# Mutating a minibinder against a viral SF3 helicase domain

The site on the SF3 helicase domain of the European brown hare syndrome virus polyprotein poses a mixed chemical problem. Its helices and strands present nonpolar side chains beside charged residues and backbone polar groups, so a binder must bury the former while leaving the latter with hydrogen-bonding partners or water. All structures and binding outcomes here are computational predictions, and none has been measured.

Target sequence: QKVVADIHTLVLGKINMTKQRPQPVAVVFKGAPGIGKTYLVHRLAKDLGCPHPSNINFGLDHFDSYTGEDVAIADEFNTSGDERWVELFIQMVNTNPCPLNCDKVENKNKVFSSKYLLCTTNSSMVLNATHPRATAFYRRVIIVDVRNKAVEGWQSTRHGS

Starting minibinder, 86 residues: MDKTILNILIEAAKQMAKNYGLSESILKKLFKIALKEGKDGDKEKEFKEFKKVLKKEGLDDSQLRQVVNLLTLLAPVVIRNKYKIF

Initially, binder helix 1 lies against target Phe29, Leu40, Leu44 and Val144. Helix 4 packs against target Val25, Leu44, Leu48, Tyr116 and Ile142, and hydrogen-bonds to Asp47 and the backbone of Tyr138 and Val141. Each round mutates the baseline, the best design so far, and is compared with it.

## Round 1: L73I

With L73I in helix 4, predicted affinity rises. Leucine touches target Leu44, Leu48 and Tyr116, whereas isoleucine trades Leu48 for Val25. Branching closer to the backbone may fit this nonpolar patch better. Elsewhere, binder Arg65 gains target Gln23, while binder Ile5 and Arg80 lose Leu44 and Gly49, respectively. The mutation is retained.

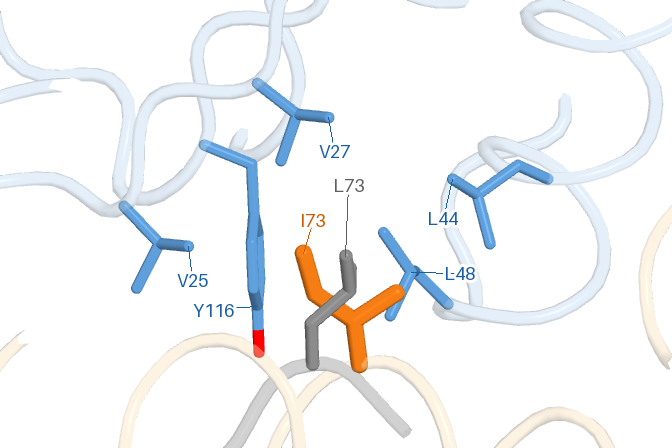
L73I is shown with target Val25, Leu44, Leu48 and Tyr116, with the old side chain gray, the new one orange and target residues blue. Only one of the repeated predictions is pictured each time, with dashes for its possible hydrogen bonds; a bond that most other predictions lack is treated as absent in the text.

## Round 2: M1S and N69D

Together, M1S and N69D are predicted to stabilize the complex. Position 1 makes no steady target contact as either residue. In helix 4, Asp69 rests on target Val25 just as asparagine does, adding charge with little change in shape. These contacts neither explain the gain nor identify its source. Both mutations join the baseline.

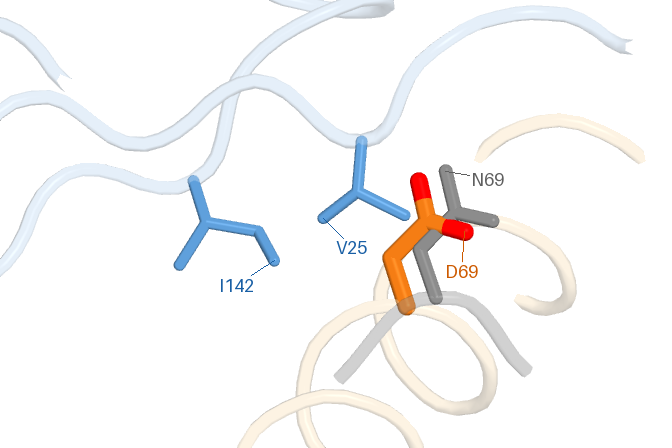
N69D is shown beside target Val25 and Ile142.

## Round 3: I5F, E11I and D69Q

Predicted affinity falls sharply with I5F, E11I and D69Q, and no reliable binding pose emerges. In the baseline, binder Ile5 packs against target Phe29 and Leu40, Asp69 meets Val25, and Glu11 has no steady partner. Larger side chains at 5 and 69 could crowd the interface, but their effects cannot be separated. All three are discarded.

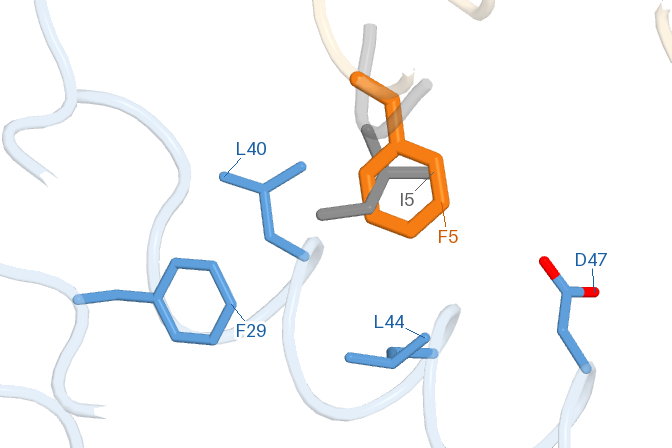
I5F is shown with target Phe29, Leu40, Leu44 and Asp47.

## Round 4: K43H

K43H, in helix 3, leaves predicted affinity essentially unchanged. The lysine only grazes target Tyr116, and histidine makes no consistent contact, suggesting a peripheral position. Although binder Ile5 regains target Leu44, the baseline keeps lysine.

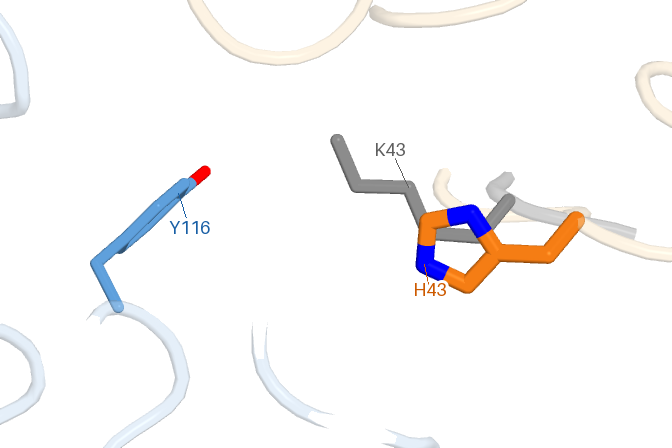
K43H is shown near target Tyr116.

## Round 5: E11D

Predicted affinity holds about level with E11D in helix 1. Glutamate has no steady partner, and the shorter aspartate, which preserves the charge, merely brushes target Lys149. Binder Arg80 loses its hydrogen bond to the backbone of target Asp47 without evident cost. The mutation is not kept.

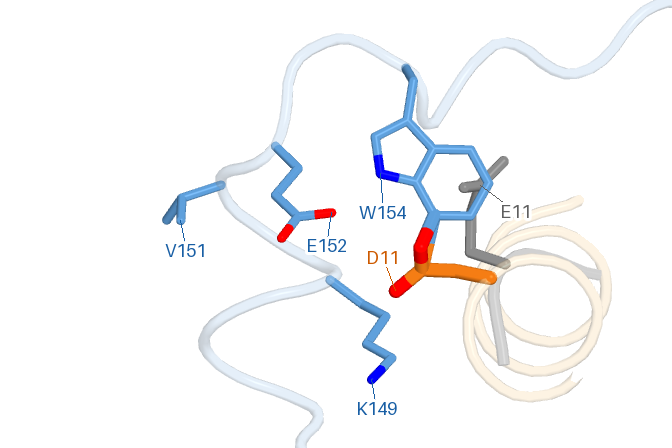
E11D is shown with target Lys149, Val151, Glu152 and Trp154.

## Round 6: A12I, Q66R and L70Q

The combination of A12I, Q66R and L70Q is predicted to destabilize the complex severely. The pose shifts, and binder position 12 moves from target Val144 to Ile142. In helix 4, Arg66 packs on target Gln23 and forfeits glutamine's hydrogen bonds to the Tyr138 and Val141 backbone. Gln70 brings a polar amide against target Val25 and Ile142, where leucine offers Ile142 a nonpolar partner.

Binder Thr4 and Ile5 also leave target Leu40, and Ile5 leaves Phe29. New helix 1 contacts with target Arg43, Ala150 and Trp154 apparently fail to compensate. No single mutation can be blamed, and the set is dropped.

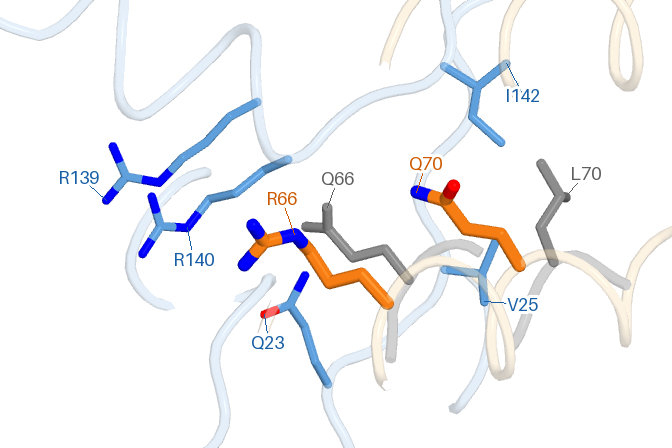
Q66R and L70Q are shown with target Gln23, Val25, Arg139, Arg140 and Ile142, with the old binder laid onto the new pose.

## Round 7: S62M

S62M in helix 4 has little effect on predicted affinity. Serine scarcely reaches target Arg139, while the longer methionine packs against it. The pose shifts and binder Asp69 gains target Ile142, but the added packing brings no clear benefit. Serine stays.

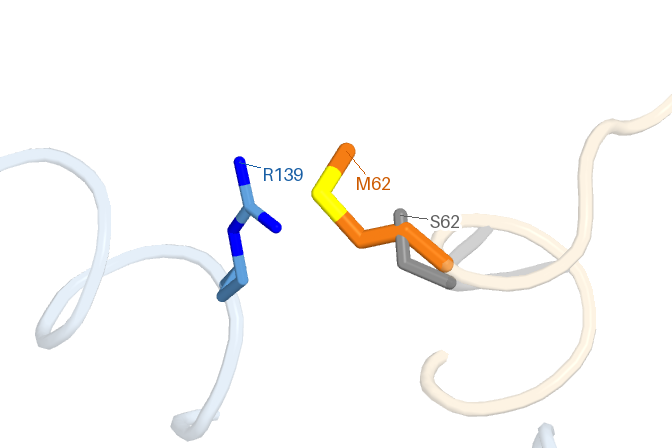
S62M is shown beside target Arg139, with the old binder laid onto the new pose.

## Round 8: I5H and L70I

I5H with L70I causes a steep fall in predicted affinity, leaving no dependable pose. Histidine puts a polar ring where binder Ile5 meets target Phe29 and Leu40, and isoleucine moves the branch point of the side chain facing target Ile142. Either could disrupt nonpolar packing. Neither is retained.

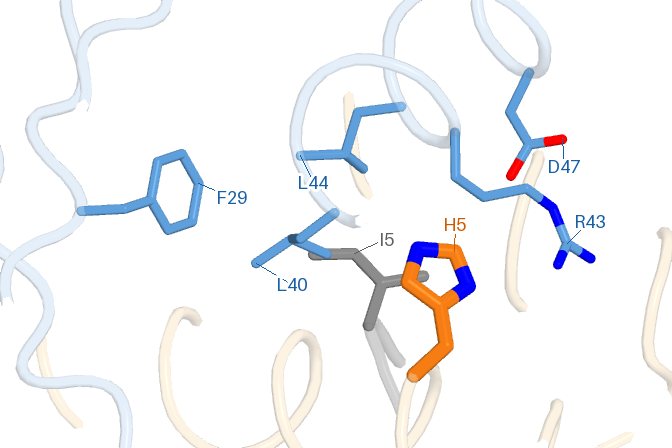
I5H is shown with target Phe29, Leu40, Arg43, Leu44 and Asp47.

## Round 9: I73S

On its own, I73S is predicted to destabilize the complex greatly, and the binder has no well-defined pose. Isoleucine bridges target Val25, Leu44 and Tyr116. Serine is probably too small and polar to cover this patch, which both leucine and isoleucine can occupy. Ile73 remains.

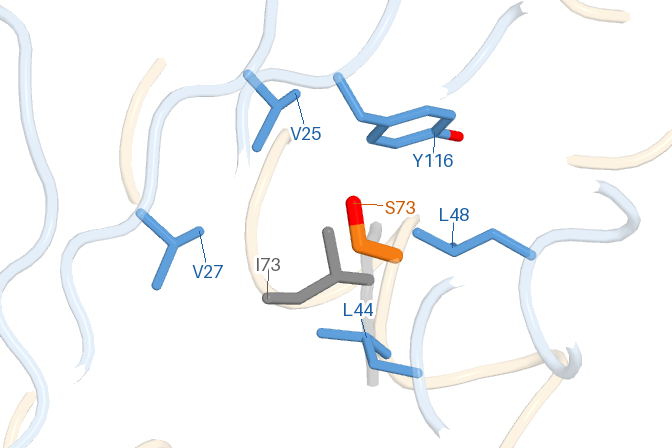
I73S is shown with target Val25, Val27, Leu44, Leu48 and Tyr116, with the variant laid onto the earlier pose.

## Round 10: D69Y

Predicted affinity falls steeply with D69Y, and no credible pose is found. Binder Asp69 sits against target Val25, as asparagine does in the starting design. The space may accept a compact polar group but not an aromatic ring. The baseline keeps aspartate.

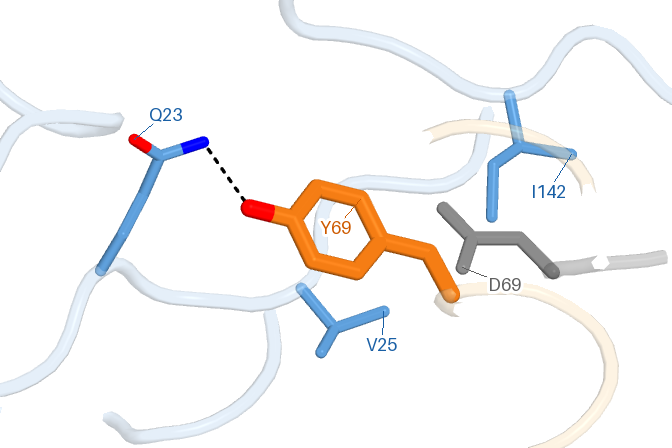
D69Y is shown with target Gln23, Val25 and Ile142.

## Round 11: D2E and M16F

D2E and M16F together are predicted to destabilize the complex markedly. In the N-terminal loop, aspartate only skims target Tyr39 and Arg43, whereas glutamate packs on Arg43 and forms a salt bridge. In helix 1, methionine packs against target Ile142, but the rigid phenylalanine hardly touches it. Binder Thr4 loses target Leu40, while Ile5 gains Leu44. Lost packing may outweigh the salt bridge, though neither mutation is tested alone. Both are discarded.

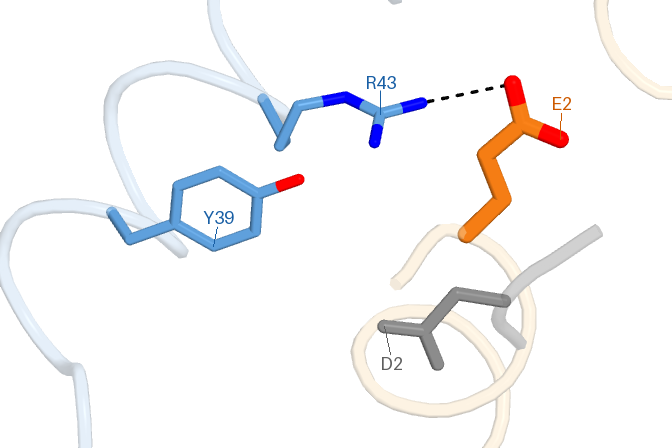
D2E is shown with target Tyr39 and Arg43.

## Round 12: E11L and R65K

With E11L and R65K, predicted affinity falls substantially and the pose becomes uncertain. Binder Glu11 has no steady contact to lose, but Arg65 in helix 4 packs on target Gln23 and hydrogen-bonds to its backbone. Lysine may not reproduce that interaction, although losing the charge at 11 could also matter. The baseline is unchanged.

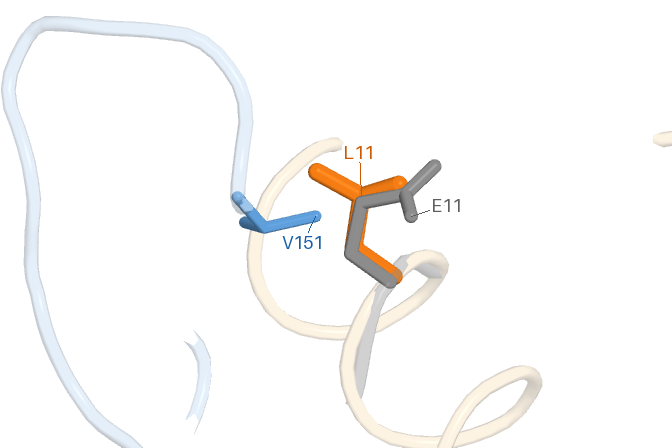
E11L is shown near target Val151, with the variant laid onto the earlier pose.

## Round 13: Y20F

Y20F in helix 1 is predicted to be roughly neutral. Neither ring contacts the target steadily, so the hydroxyl seems unimportant to the interface. Binder Asp69 gains target Ile142, and Arg80 switches its backbone hydrogen bond from target Asp47 to Lys46. Tyrosine stays.

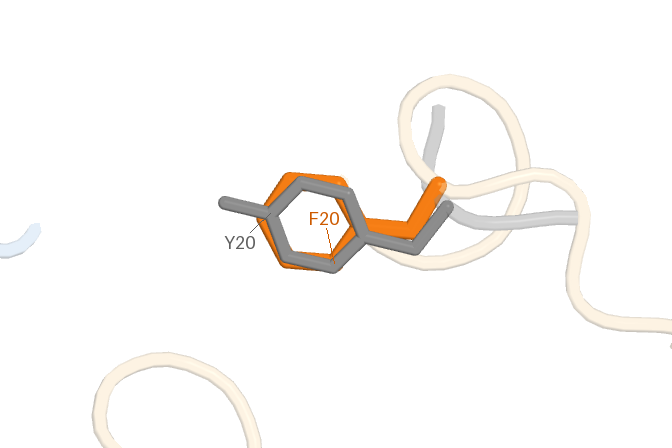
Y20F is shown with no target residue close enough to draw.

## Round 14: I8T, K14Y and S62D

Predicted affinity rises with I8T, K14Y and S62D. In helix 1, position 8 still only grazes target Leu40 and Val144, exchanging Val146 for Asp145, and position 14 has no steady contact before or after. Unlike serine, binder Asp62 packs against target Arg139. Since methionine also does so without benefit, complementary charge is a plausible contributor, though it is not isolated. Binder Ile5 gains target Leu44, and Asp69 gains Ile142. All three mutations are carried forward.

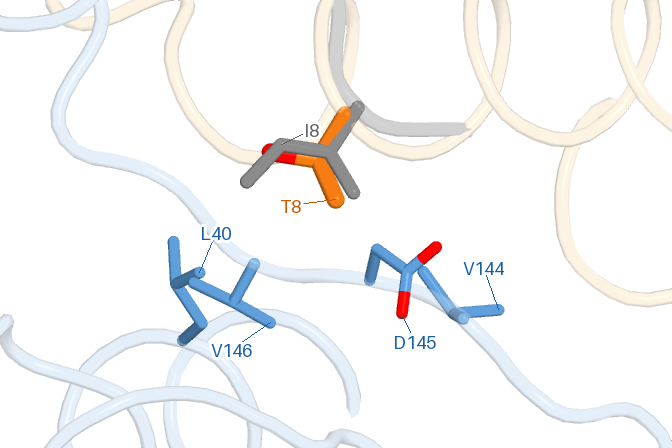
I8T is shown with target Leu40, Val144, Asp145 and Val146.

## Round 15: D2Y, D69V and N81Q

D2Y, D69V and N81Q are predicted to destabilize the complex strongly, with no reliable pose. In the baseline, binder Asp2 hydrogen-bonds to target Tyr39 and Arg43, Asp69 packs on Val25 and Ile142, and Asn81 in helix 4 hydrogen-bonds to Asp47. Removing two carboxylates and lengthening an amide could disturb any of these contacts. The set is rejected.

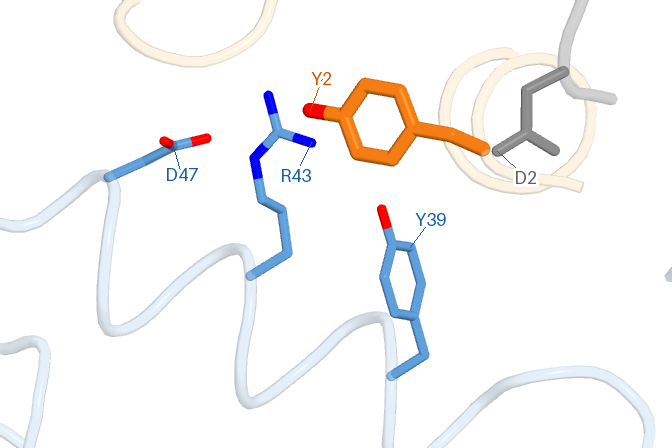
D2Y is shown with target Tyr39, Arg43 and Asp47.

## Round 16: I26E and P76I

I26E and P76I jointly raise predicted affinity. Position 26 in helix 2 has no steady target contact either way. Ile76 preserves proline's contact with target Leu48 and restores a backbone NH, which may regularize helix 4. Along that helix, Asp62 forms a salt bridge with target Arg139, and Gln66 and Leu70 gain packing on Ile142. Binder Asp69 loses target Ile142, and Leu9 loses Phe29. The pair enters the baseline, with the credit unresolved.

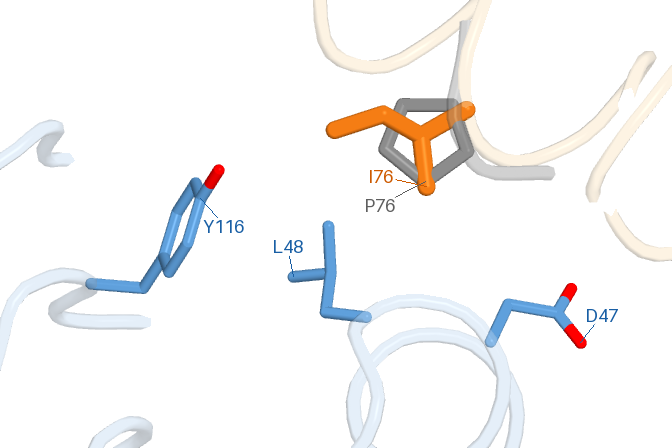
P76I is shown with target Asp47, Leu48 and Tyr116.

## Round 17: D2W and L9W

Predicted affinity falls with D2W and L9W. In helix 1, Trp9 packs against target Val27, Phe29, Leu44 and Val144, where leucine only brushes Leu44. However, Trp2 barely reaches target Arg43, giving up aspartate's salt bridge, and binder Ile5 loses Leu44. These losses may outweigh the new burial. Neither mutation is kept.

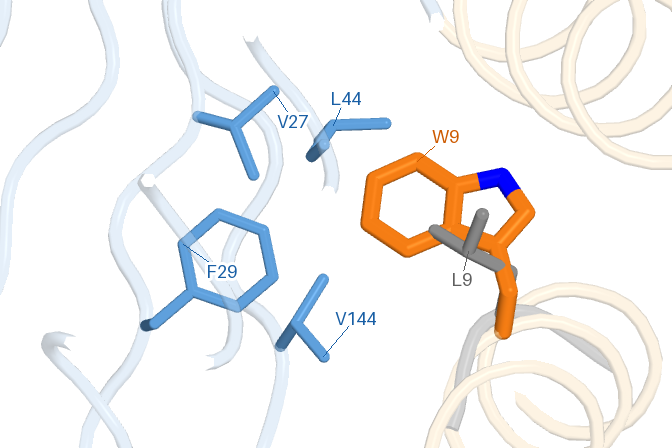
L9W is shown with target Val27, Phe29, Leu44 and Val144.

## The resulting design

The best design is the round 16 baseline, carrying M1S, I8T, K14Y, I26E, S62D, N69D, L73I and P76I. Its interface is confidently modelled, and its predicted affinity is far above the starting design's.

Final sequence: SDKTILNTLIEAAYQMAKNYGLSESELKKLFKIALKEGKDGDKEKEFKEFKKVLKKEGLDDDQLRQVVDLLTILAIVVIRNKYKIF

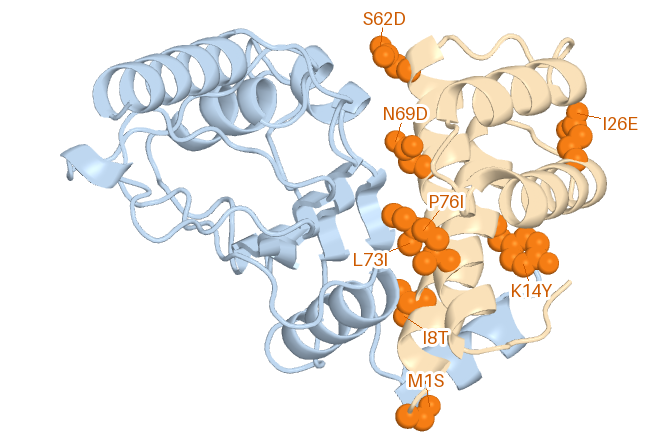
The final complex is shown with the target pale blue, the binder pale orange and side chains that differ from the start as orange spheres.

## What the predictions favor

The predictions favor aliphatic side chains over the target's nonpolar surface. Single mutations give the clearest evidence: binder position 73, against target Leu44 and Tyr116, prefers isoleucine to leucine and does not tolerate serine, while position 69, against Val25, accepts aspartate but not tyrosine. The best model also places binder Thr4 and Ile5 on target Leu40, Ala12 on Val144, Met16 and Leu70 on Ile142, and Ile76 on Leu48.

Around this packing, the favored design pairs binder Asp2 and Asp62 with target Arg43 and Arg139. Binder Gln66 hydrogen-bonds to the target's Tyr138 and Val141 backbone, and Asn81 to Arg43 and Asp47, with Val77 and Arg80 also resting on Asp47.

Aromatic rings at binder positions 2, 5 and 16, and replacements for Arg65, Gln66 or Leu70, appear only in unfavorable combinations, so they warrant caution without being individually ruled out. Extra packing or a new salt bridge does not ensure higher predicted affinity when established contacts are lost.